The target is a thiamine-phosphate synthase family protein from an uncultured Methanoregula species.

Target sequence: MNNPAQERTHVLEMLNGTVMQLAGNLHPDLVPTNGVSFGFALGGARDNDGIASVPGNISLLPGGGLSFQGSCRFGADEEIGRVILTAMKFDPRMRSAAILACTPRAKTVLCDDLFLESASCDRDKNRGAGTMDWGIASCCKRGVPDVIFWRDPEFSRQQVLIFGEEPADVLNNIIMCSNRI

Starting minibinder sequence: MKDEEERREKRLLKALKKLNKRYKKKVEKVLEKASERPDGPEGEERAEKVLEKIEKKLKEVYKEILSLQ

Computed backbone of the complex, before any changes:
Amino acid sequence: MNNPAQERTHVLEMLNGTVMQLAGNLHPDLVPTNGVSFGFALGGARDNDGIASVPGNISLLPGGGLSFQGSCRFGADEEIGRVILTAMKFDPRMRSAAILACTPRAKTVLCDDLFLESASCDRDKNRGAGTMDWGIASCCKRGVPDVIFWRDPEFSRQQVLIFGEEPADVLNNIIMCSNRI
Amino acid sequence: MKDEEERREKRLLKALKKLNKRYKKKVEKVLEKASERPDGPEGEERAEKVLEKIEKKLKEVYKEILSLQ
């Protein structure tokens, strides 16, 4: 498939379909205060313009349920873009990721019940607009793990990065985690 | 329709292969930890119970991966 417009359309369709499924199946304990970030890269993406993502993240509504602002777009989320671009430098096939809230129960499920390979690092808040997250990079030297537990210096906010080759791979792990908590 | 079914089958096979790889690594870690401790039969019995628990969890994840397709 050598048509760049078709490839971009395909990436958007895959991510949009996955986001719709997520909205129906996500336990609220996995939703960060600022919402769930989810992204999917073009093959060989070198910058954020090659990363499709959810504008404004996927958030909980006050009465329950999930909300997101229309269709996914390329370049809409610099943070998830940097996460994916960093992972791709170590494994070009790891083109998708999501950022979720992480409770101690969710961590146990991901590691012990789902057998996911994990690493931990502190969130680097001084990153700016680069294509590299050095904390995440330090977790990827022996290959991109299935999950990275992202510690925030504030005690009430821990997050988890879930990686996959495609959005469906990420979604399946999210759903399996959500169903066990 | 045939191409979509083939893609689903390939995705399923990848998920099962990844799960098997993760399971094998978990088993290896349990066995390695048991061999590093000079606990003898007591250590072997603890490792067996951990492996039985892991296998039960593996079966549940296999079922769920299949149902998600």
């Amino acid at each position: 498939m050598n048509n760049p417009a078709q490839e971009r359309t395909h990436v958007l369709e895959m991510l949009n379909g996955t986001v719709m499924q997520l909205a129906g199946n996500l336990h609220p304990d996995l939703v960060p205060t600022n919402g769930v970030s989810f992204g999917f890269a073009l093959g060989g993406a070198r910058d954020n313009d090659g990363i499709a993502s959810v504008p404004g993240n996927i958030s909980l509504l006050p009465g329950g349920g999930l909300s997101f602002q229309g269709s996914c777009r390329f370049g809409a989320d610099e943070e998830i873009g940097r996460v994916i671009l960093t992972a791709m430098k170590f494994d070009p096939r790891m083109r998708s990721a999501a950022i979720l809230a992480c409770t101690p129960r969710a961590k146990t499920v991901l590691c012990d019940d789902l057998f996911l390979e994990s690493a931990s690092c502190d969130r680097d808040k001084n990153r700016g607009a680069g294509t590299m997250d050095w904390g995440i990079a330090s977790c990827c030297k022996r290959g991109v793990p299935d999950v990275i537990f992202w510690r925030d210096p504030e005690f009430s906010r821990q997050q988890v990065l879930i990686f996959g080759e495609e959005p469906a791979d990420v979604l399946n792990n999210i759903i399996m985690c959500s169903n066990r908590i | 329709m045939k191409d979509e079914e083939e893609r689903r089958e390939k995705r399923l096979l990848k998920a099962l292969k990844k799960l098997n790889k993760r399971y094998k690594k978990k088993v290896e870690k349990v066995l390695e930890k048991a061999s590093e401790r000079p606990d003898g039969p007591e250590g072997e019995e603890r490792a067996e119970k951990v492996l039985e628990k892991i296998e039960k969890k593996l079966k549940e994840v296999y079922k769920e991966i299949l149902s998600l397709q």

All structures and effects on binding described here are computed predictions, and none has been measured.

## Position 68

The binder's Leu68, on its second helix, rests against the target's Asn172 and Met176. What happens on mutating Leu68 to Phe?

Predicted binding is essentially unchanged, so the starting design remains the current lead. The larger ring keeps both contacts and also reaches target Ile175, but that extra surface seems to add little by itself.

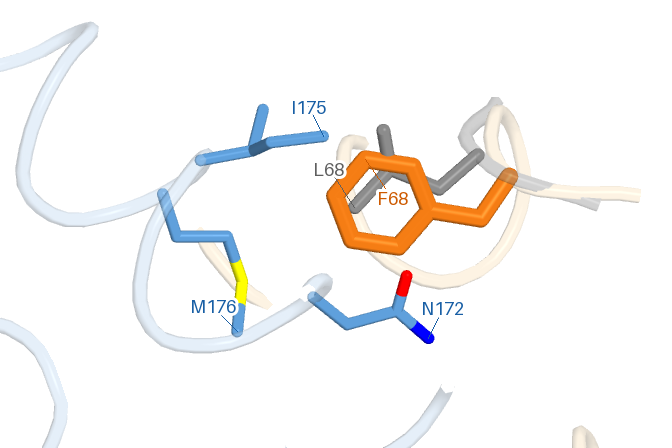
Leu68 to Phe, with the old side chain in gray, the new one in orange, and target Asn172, Ile175 and Met176 in blue. The close-ups each come from a single predicted structure, whose polar contacts are dashed; some don't hold up in repeat predictions, and the text doesn't count them.

## Positions 11, 60 and 64

Binder Arg11 grazes target Glu166 and Ala168, and Glu60 grazes target Arg180. Binder Glu64 lies against the target's Met176, hydrogen-bonds to Asn179 and forms a salt bridge with Arg180. How does a candidate with Arg11 to Glu, Glu60 to Gln and Glu64 to Ile fare?

The calculation strongly disfavors it and finds no reliable bound arrangement. Removing both acids near Arg180 may be responsible, as may placing a negative charge near Glu166.

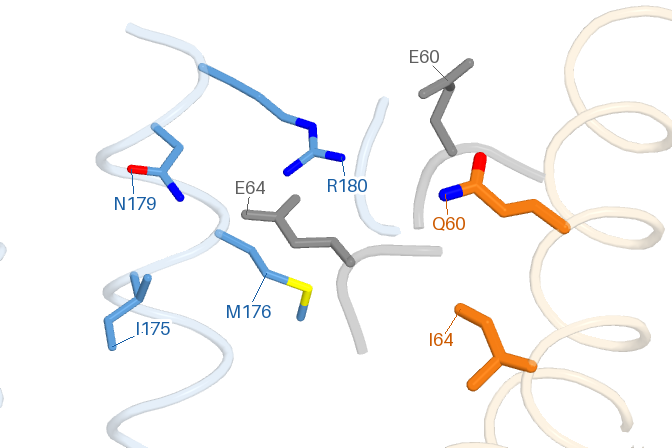
Glu64 to Ile and Glu60 to Gln, overlaid on the earlier pose beside target Met176, Asn179 and Arg180.

## Positions 14, 22 and 54

On the binder's first helix, Lys14 pairs with target Glu165, while Arg22 pairs with target Asp146 and touches Phe115 and Leu116. Binder Ile54 also meets Phe115. What follows from Lys14 to Ile, Arg22 to His and Ile54 to Leu?

Together they are predicted to diminish binding greatly, leaving the binder's placement uncertain. The loss of two positive charges that faced target acids is a likely cause, though no single mutation can be blamed.

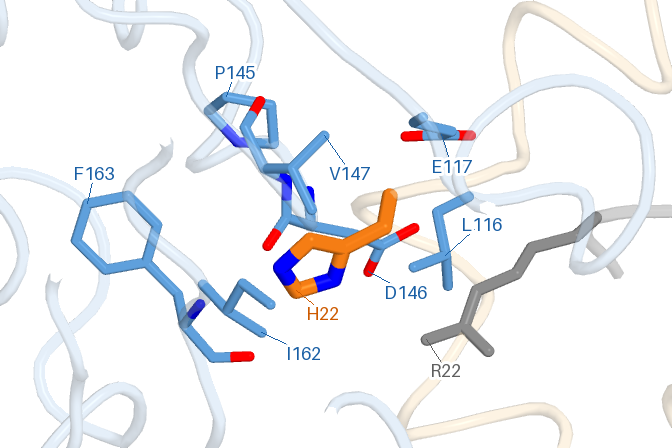
Arg22 to His, overlaid on the earlier pose near target Leu116, Glu117 and Asp146.

## Positions 64 and 68

Binder Glu64 contacts target Met176, Asn179 and Arg180, and binder Leu68 contacts Asn172 and Met176. What if Glu64 to Asp accompanies Leu68 to Phe?

This candidate is favored by the calculation and becomes the current lead. Asp64 keeps Met176 and the Arg180 salt bridge but gives up Asn179, Phe68 adds Ile175, and binder Ile65 eases away from Met176. Since Phe68 alone made little difference, the shorter acid appears to matter, either by itself or in partnership with the ring.

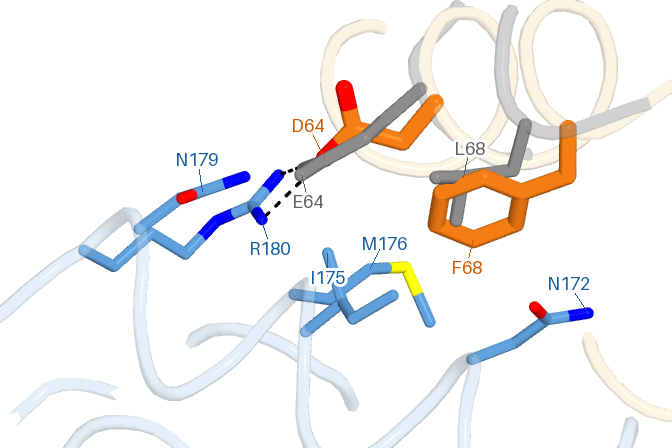
Leu68 to Phe and Glu64 to Asp, with target Asn172, Ile175, Met176 and Arg180.

## Position 25

Binder Lys25 forms a salt bridge with target Glu117. What does Lys25 to Leu do?

This single mutation is heavily disfavored, and no dependable complex emerges. Leucine cannot pair with a carboxylate, which suggests that the charge matters here, at least in this version of the binder.

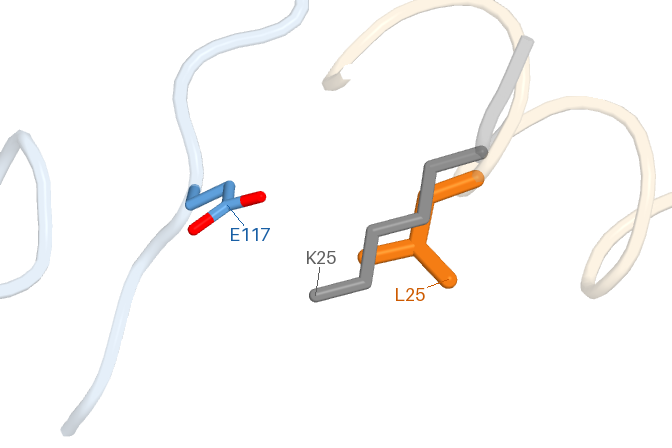
Lys25 to Leu, overlaid on the earlier pose beside target Glu117.

## Positions 11, 60 and 68

Binder Arg11 now brushes target Glu166 and Asp169, Glu60 brushes target Arg180, and Phe68 covers target Asn172, Ile175 and Met176. How do Arg11 to Tyr, Glu60 to Gln and Phe68 to Tyr affect the design?

They are predicted to diminish binding. Tyr11 touches and hydrogen-bonds to Asn172, and binder Lys14 gains a salt bridge with Asp169, but Tyr68 retains only Asn172. Its hydroxyl may suit the nonpolar Ile175 and Met176 poorly, although the other mutations could contribute.

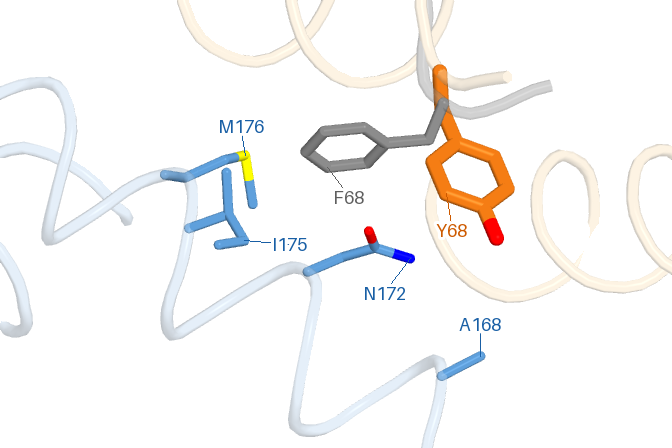
Phe68 to Tyr, with target Asn172, Ile175 and Met176.

## Positions 26 and 61

Binder Lys26 hydrogen-bonds to the backbone of target Cys111, pairs with Asp112 and leans on Phe115. Binder Val61 nestles among target Leu114, Phe115 and Met176. What comes of Lys26 to Asp with Val61 to Ala?

Predicted binding is sharply diminished, and the model cannot place the binder with confidence. Asp26 would probably repel Asp112, while alanine would leave a hydrophobic space underfilled.

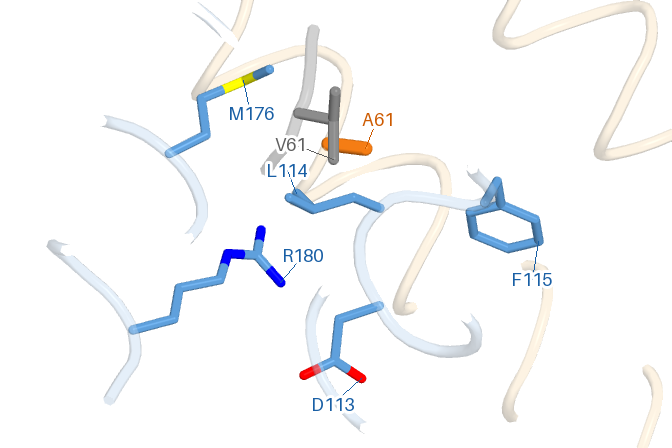
Val61 to Ala, with target Leu114, Phe115 and Met176.

## Position 26

Binder Lys26 reaches target Cys111, Asp112 and Phe115. What is the effect of Lys26 to Ala alone?

The calculation disfavors it, though less severely than the preceding pair. Ala26 still touches Phe115 but loses the hydrogen bond and the salt bridge, so the lysine's polar tip appears to be useful.

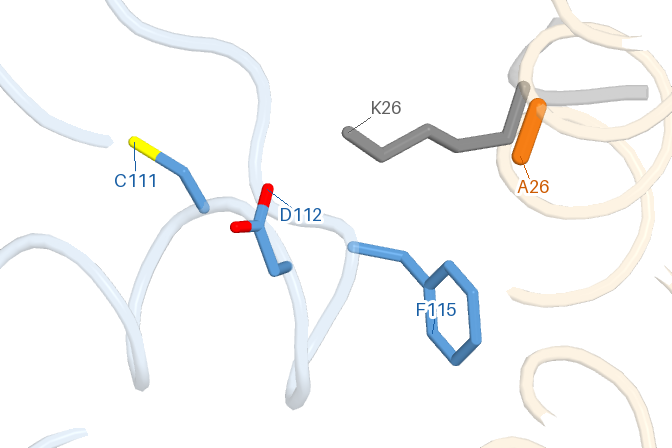
Lys26 to Ala, with target Cys111, Asp112 and Phe115.

## Positions 60 and 64

Binder Glu60 only skims target Arg180, whereas binder Asp64 forms a salt bridge with it and touches target Met176. How does Glu60 to Asp work alongside Asp64 to Met?

The pair is strongly disfavored by the calculation. Asp60 takes over the salt bridge, Met64 lies against Met176 and Arg180, and binder Val61 loses Met176. A bridge from position 60 apparently cannot substitute for one from 64, perhaps because the surrounding packing changes.

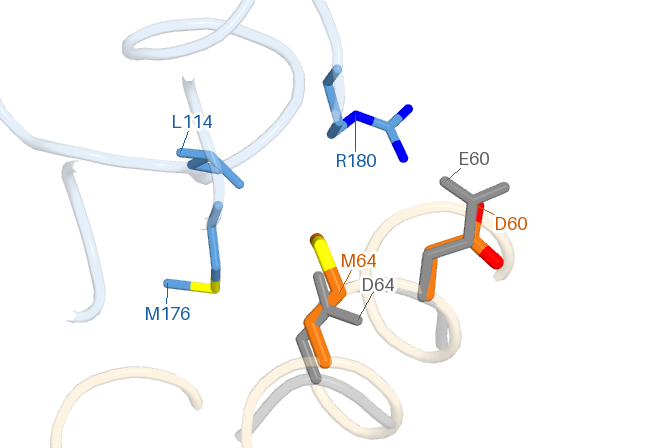
Asp64 to Met and Glu60 to Asp, with target Leu114, Met176 and Arg180.

## Position 65

In the current lead, binder Ile65 hardly reaches target Met176. Does Ile65 to Leu make a difference?

It is predicted to boost binding, and this candidate becomes the current lead. Leu65 settles against Met176. The two side chains are the same size, so leucine's branching farther from the backbone probably gives a closer fit, and it also tends to suit helices better.

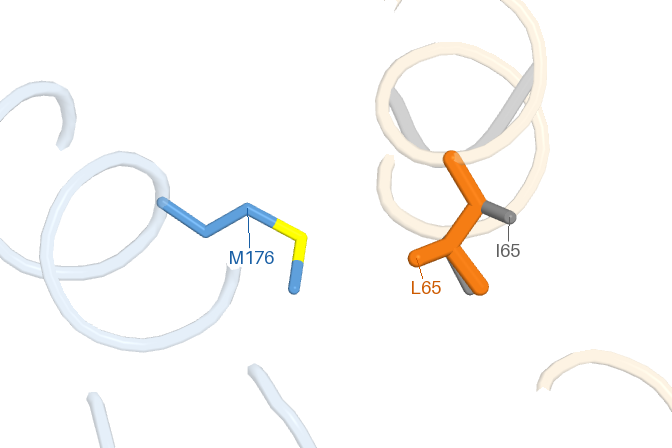
Ile65 to Leu, with target Met176.

## Positions 26, 58 and 64

Binder Lys26 contacts target Cys111, Asp112 and Phe115, Leu58 meets that same Phe115, and Asp64 engages target Met176 and Arg180. What results from Lys26 to Tyr, Leu58 to Phe and Asp64 to Trp?

The three aromatics are predicted to diminish binding severely, with no trustworthy placement of the binder. They remove the charges behind two salt bridges and add bulk, and either change could explain the result.

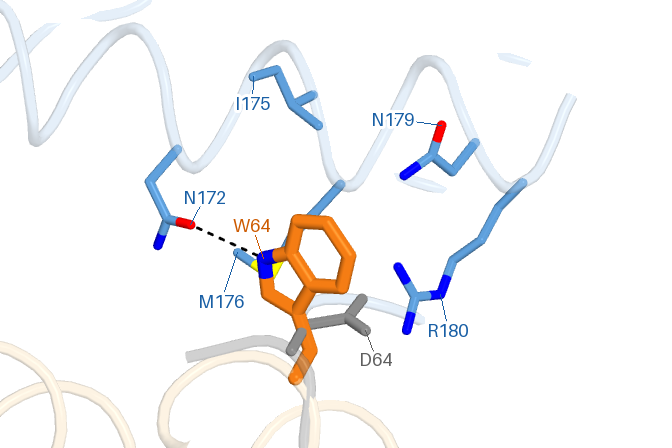
Asp64 to Trp, with target Met176, Asn179 and Arg180.

## Positions 7, 26 and 58

Binder Arg7 forms a salt bridge with target Glu166. Binder Lys26 and Leu58 share target Phe115, with the lysine also holding Cys111 and Asp112. Where do Arg7 to His, Lys26 to Arg and Leu58 to Tyr leave the design?

The calculation favors this candidate, and all three mutations pass into the current lead. His7 touches and hydrogen-bonds to Glu166. Arg26 lacks the salt bridge but hydrogen-bonds to the backbones of both Cys111 and Asp112, lying against Asp112 and Phe115. Tyr58 keeps Phe115, now joined by binder Tyr23, and binder Arg22 trades target Leu116 for a salt bridge with Glu117. Arginine's extra hydrogen-bond donors and a fuller enclosure of Phe115 may both help, but the credit cannot be divided.

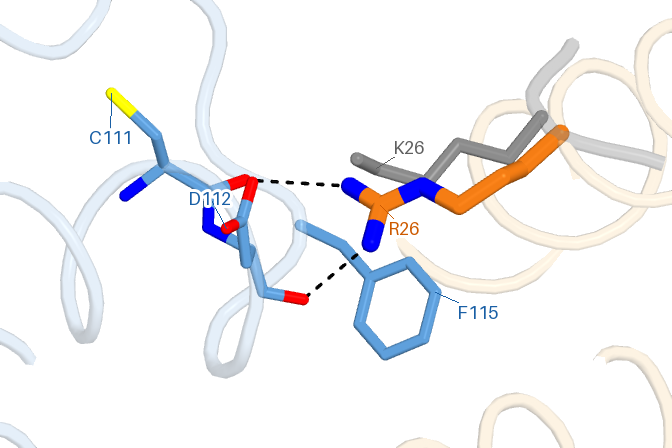
Lys26 to Arg, with target Cys111, Asp112 and Phe115.

## Positions 57, 64 and 65

Binder Lys57 lies along target Asp113 and Phe115, pairing with the acid. Binder Asp64 pairs with target Arg180 and, like Leu65, touches target Met176. What happens with Lys57 to Ala, Asp64 to His and Leu65 to Tyr?

Predicted binding is greatly diminished, and the binder shifts on the target. Ala57 keeps only Phe115, His64 meets target Ile175 and Met176, Tyr65 finds no lasting partner, and binder Phe68 loses Met176. Losing two salt bridges along with hydrophobic packing is a plausible explanation.

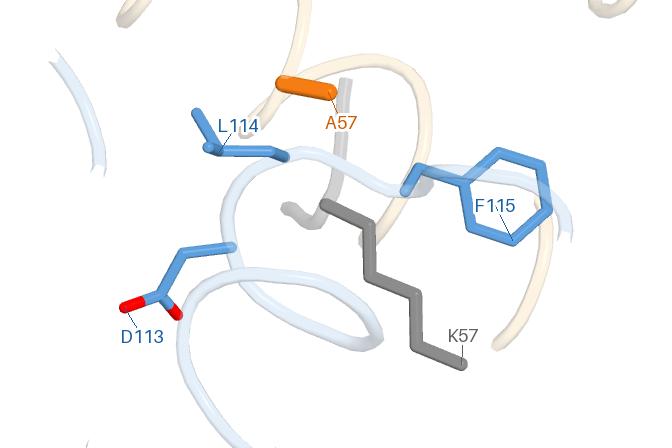
Lys57 to Ala, with the earlier binder overlaid on the new pose near target Asp113, Leu114 and Phe115.

## Position 54

Binder Ile54 sits against target Phe115. How does the design respond to Ile54 to Ser?

The calculation shows no clear preference, so the current lead keeps isoleucine. Ser54 scarcely reaches Phe115, and binder Arg22 loses a hydrogen bond to that residue's backbone. These losses do not explain the tolerance, though other side chains around the ring may suffice.

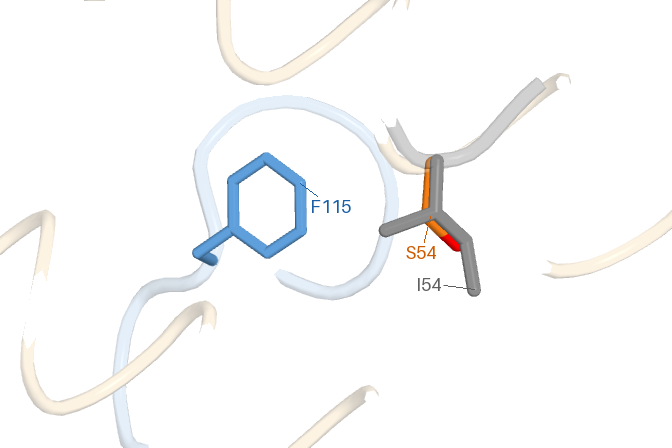
Ile54 to Ser, with target Phe115.

## Position 63

Binder Lys63 has no consistent contact with the target. What does reversing its charge, Lys63 to Glu, do?

Predicted binding stays about level, and the mutation is not kept. Glu63 also lacks a target partner, which probably explains why either charge is tolerated.

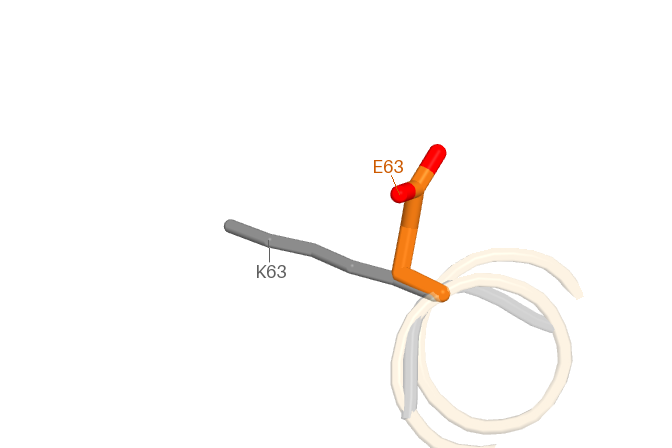
Lys63 to Glu, with no target residue near enough to draw.

## What the predictions favor

The best design overall carries Arg7 to His, Lys26 to Arg, Leu58 to Tyr, Glu64 to Asp, Ile65 to Leu and Leu68 to Phe. The calculation strongly favors it over the start and models its interface confidently.

Final sequence: MKDEEEHREKRLLKALKKLNKRYKKRVEKVLEKASERPDGPEGEERAEKVLEKIEKKYKEVYKDLLSFQ

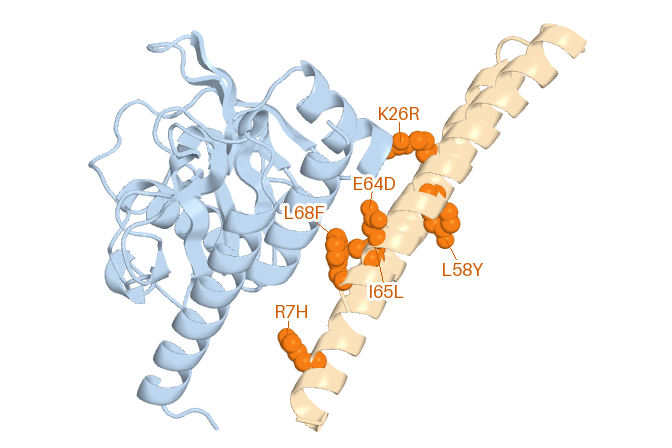
The final complex, with the target in pale blue, the binder in pale orange and the mutated side chains as orange spheres.

The predictions favor covering two hydrophobic sites. Target Phe115 is surrounded by binder Leu19, Tyr23, Ile54 and Tyr58 and the long side chains of Arg22, Arg26 and Lys57, with position 54 tolerating serine. Target Met176 and its neighbors suit nonpolar residues, here binder Val61, Leu65 and Phe68.

Around these sites, the predictions favor complementary charge: a short acid at binder position 64 for target Arg180, and a long, positive hydrogen-bond donor at 26. They also support keeping Lys25, although Arg22 is what pairs with target Glu117 in the final model. Basic residues at 11, 14, 22 and 57 face target acids and look worth retaining, though they were only changed alongside other mutations. The changes to avoid are those that neutralize or reverse these charges and, more tentatively, shrinking Val61 or placing tyrosine at 65 or 68.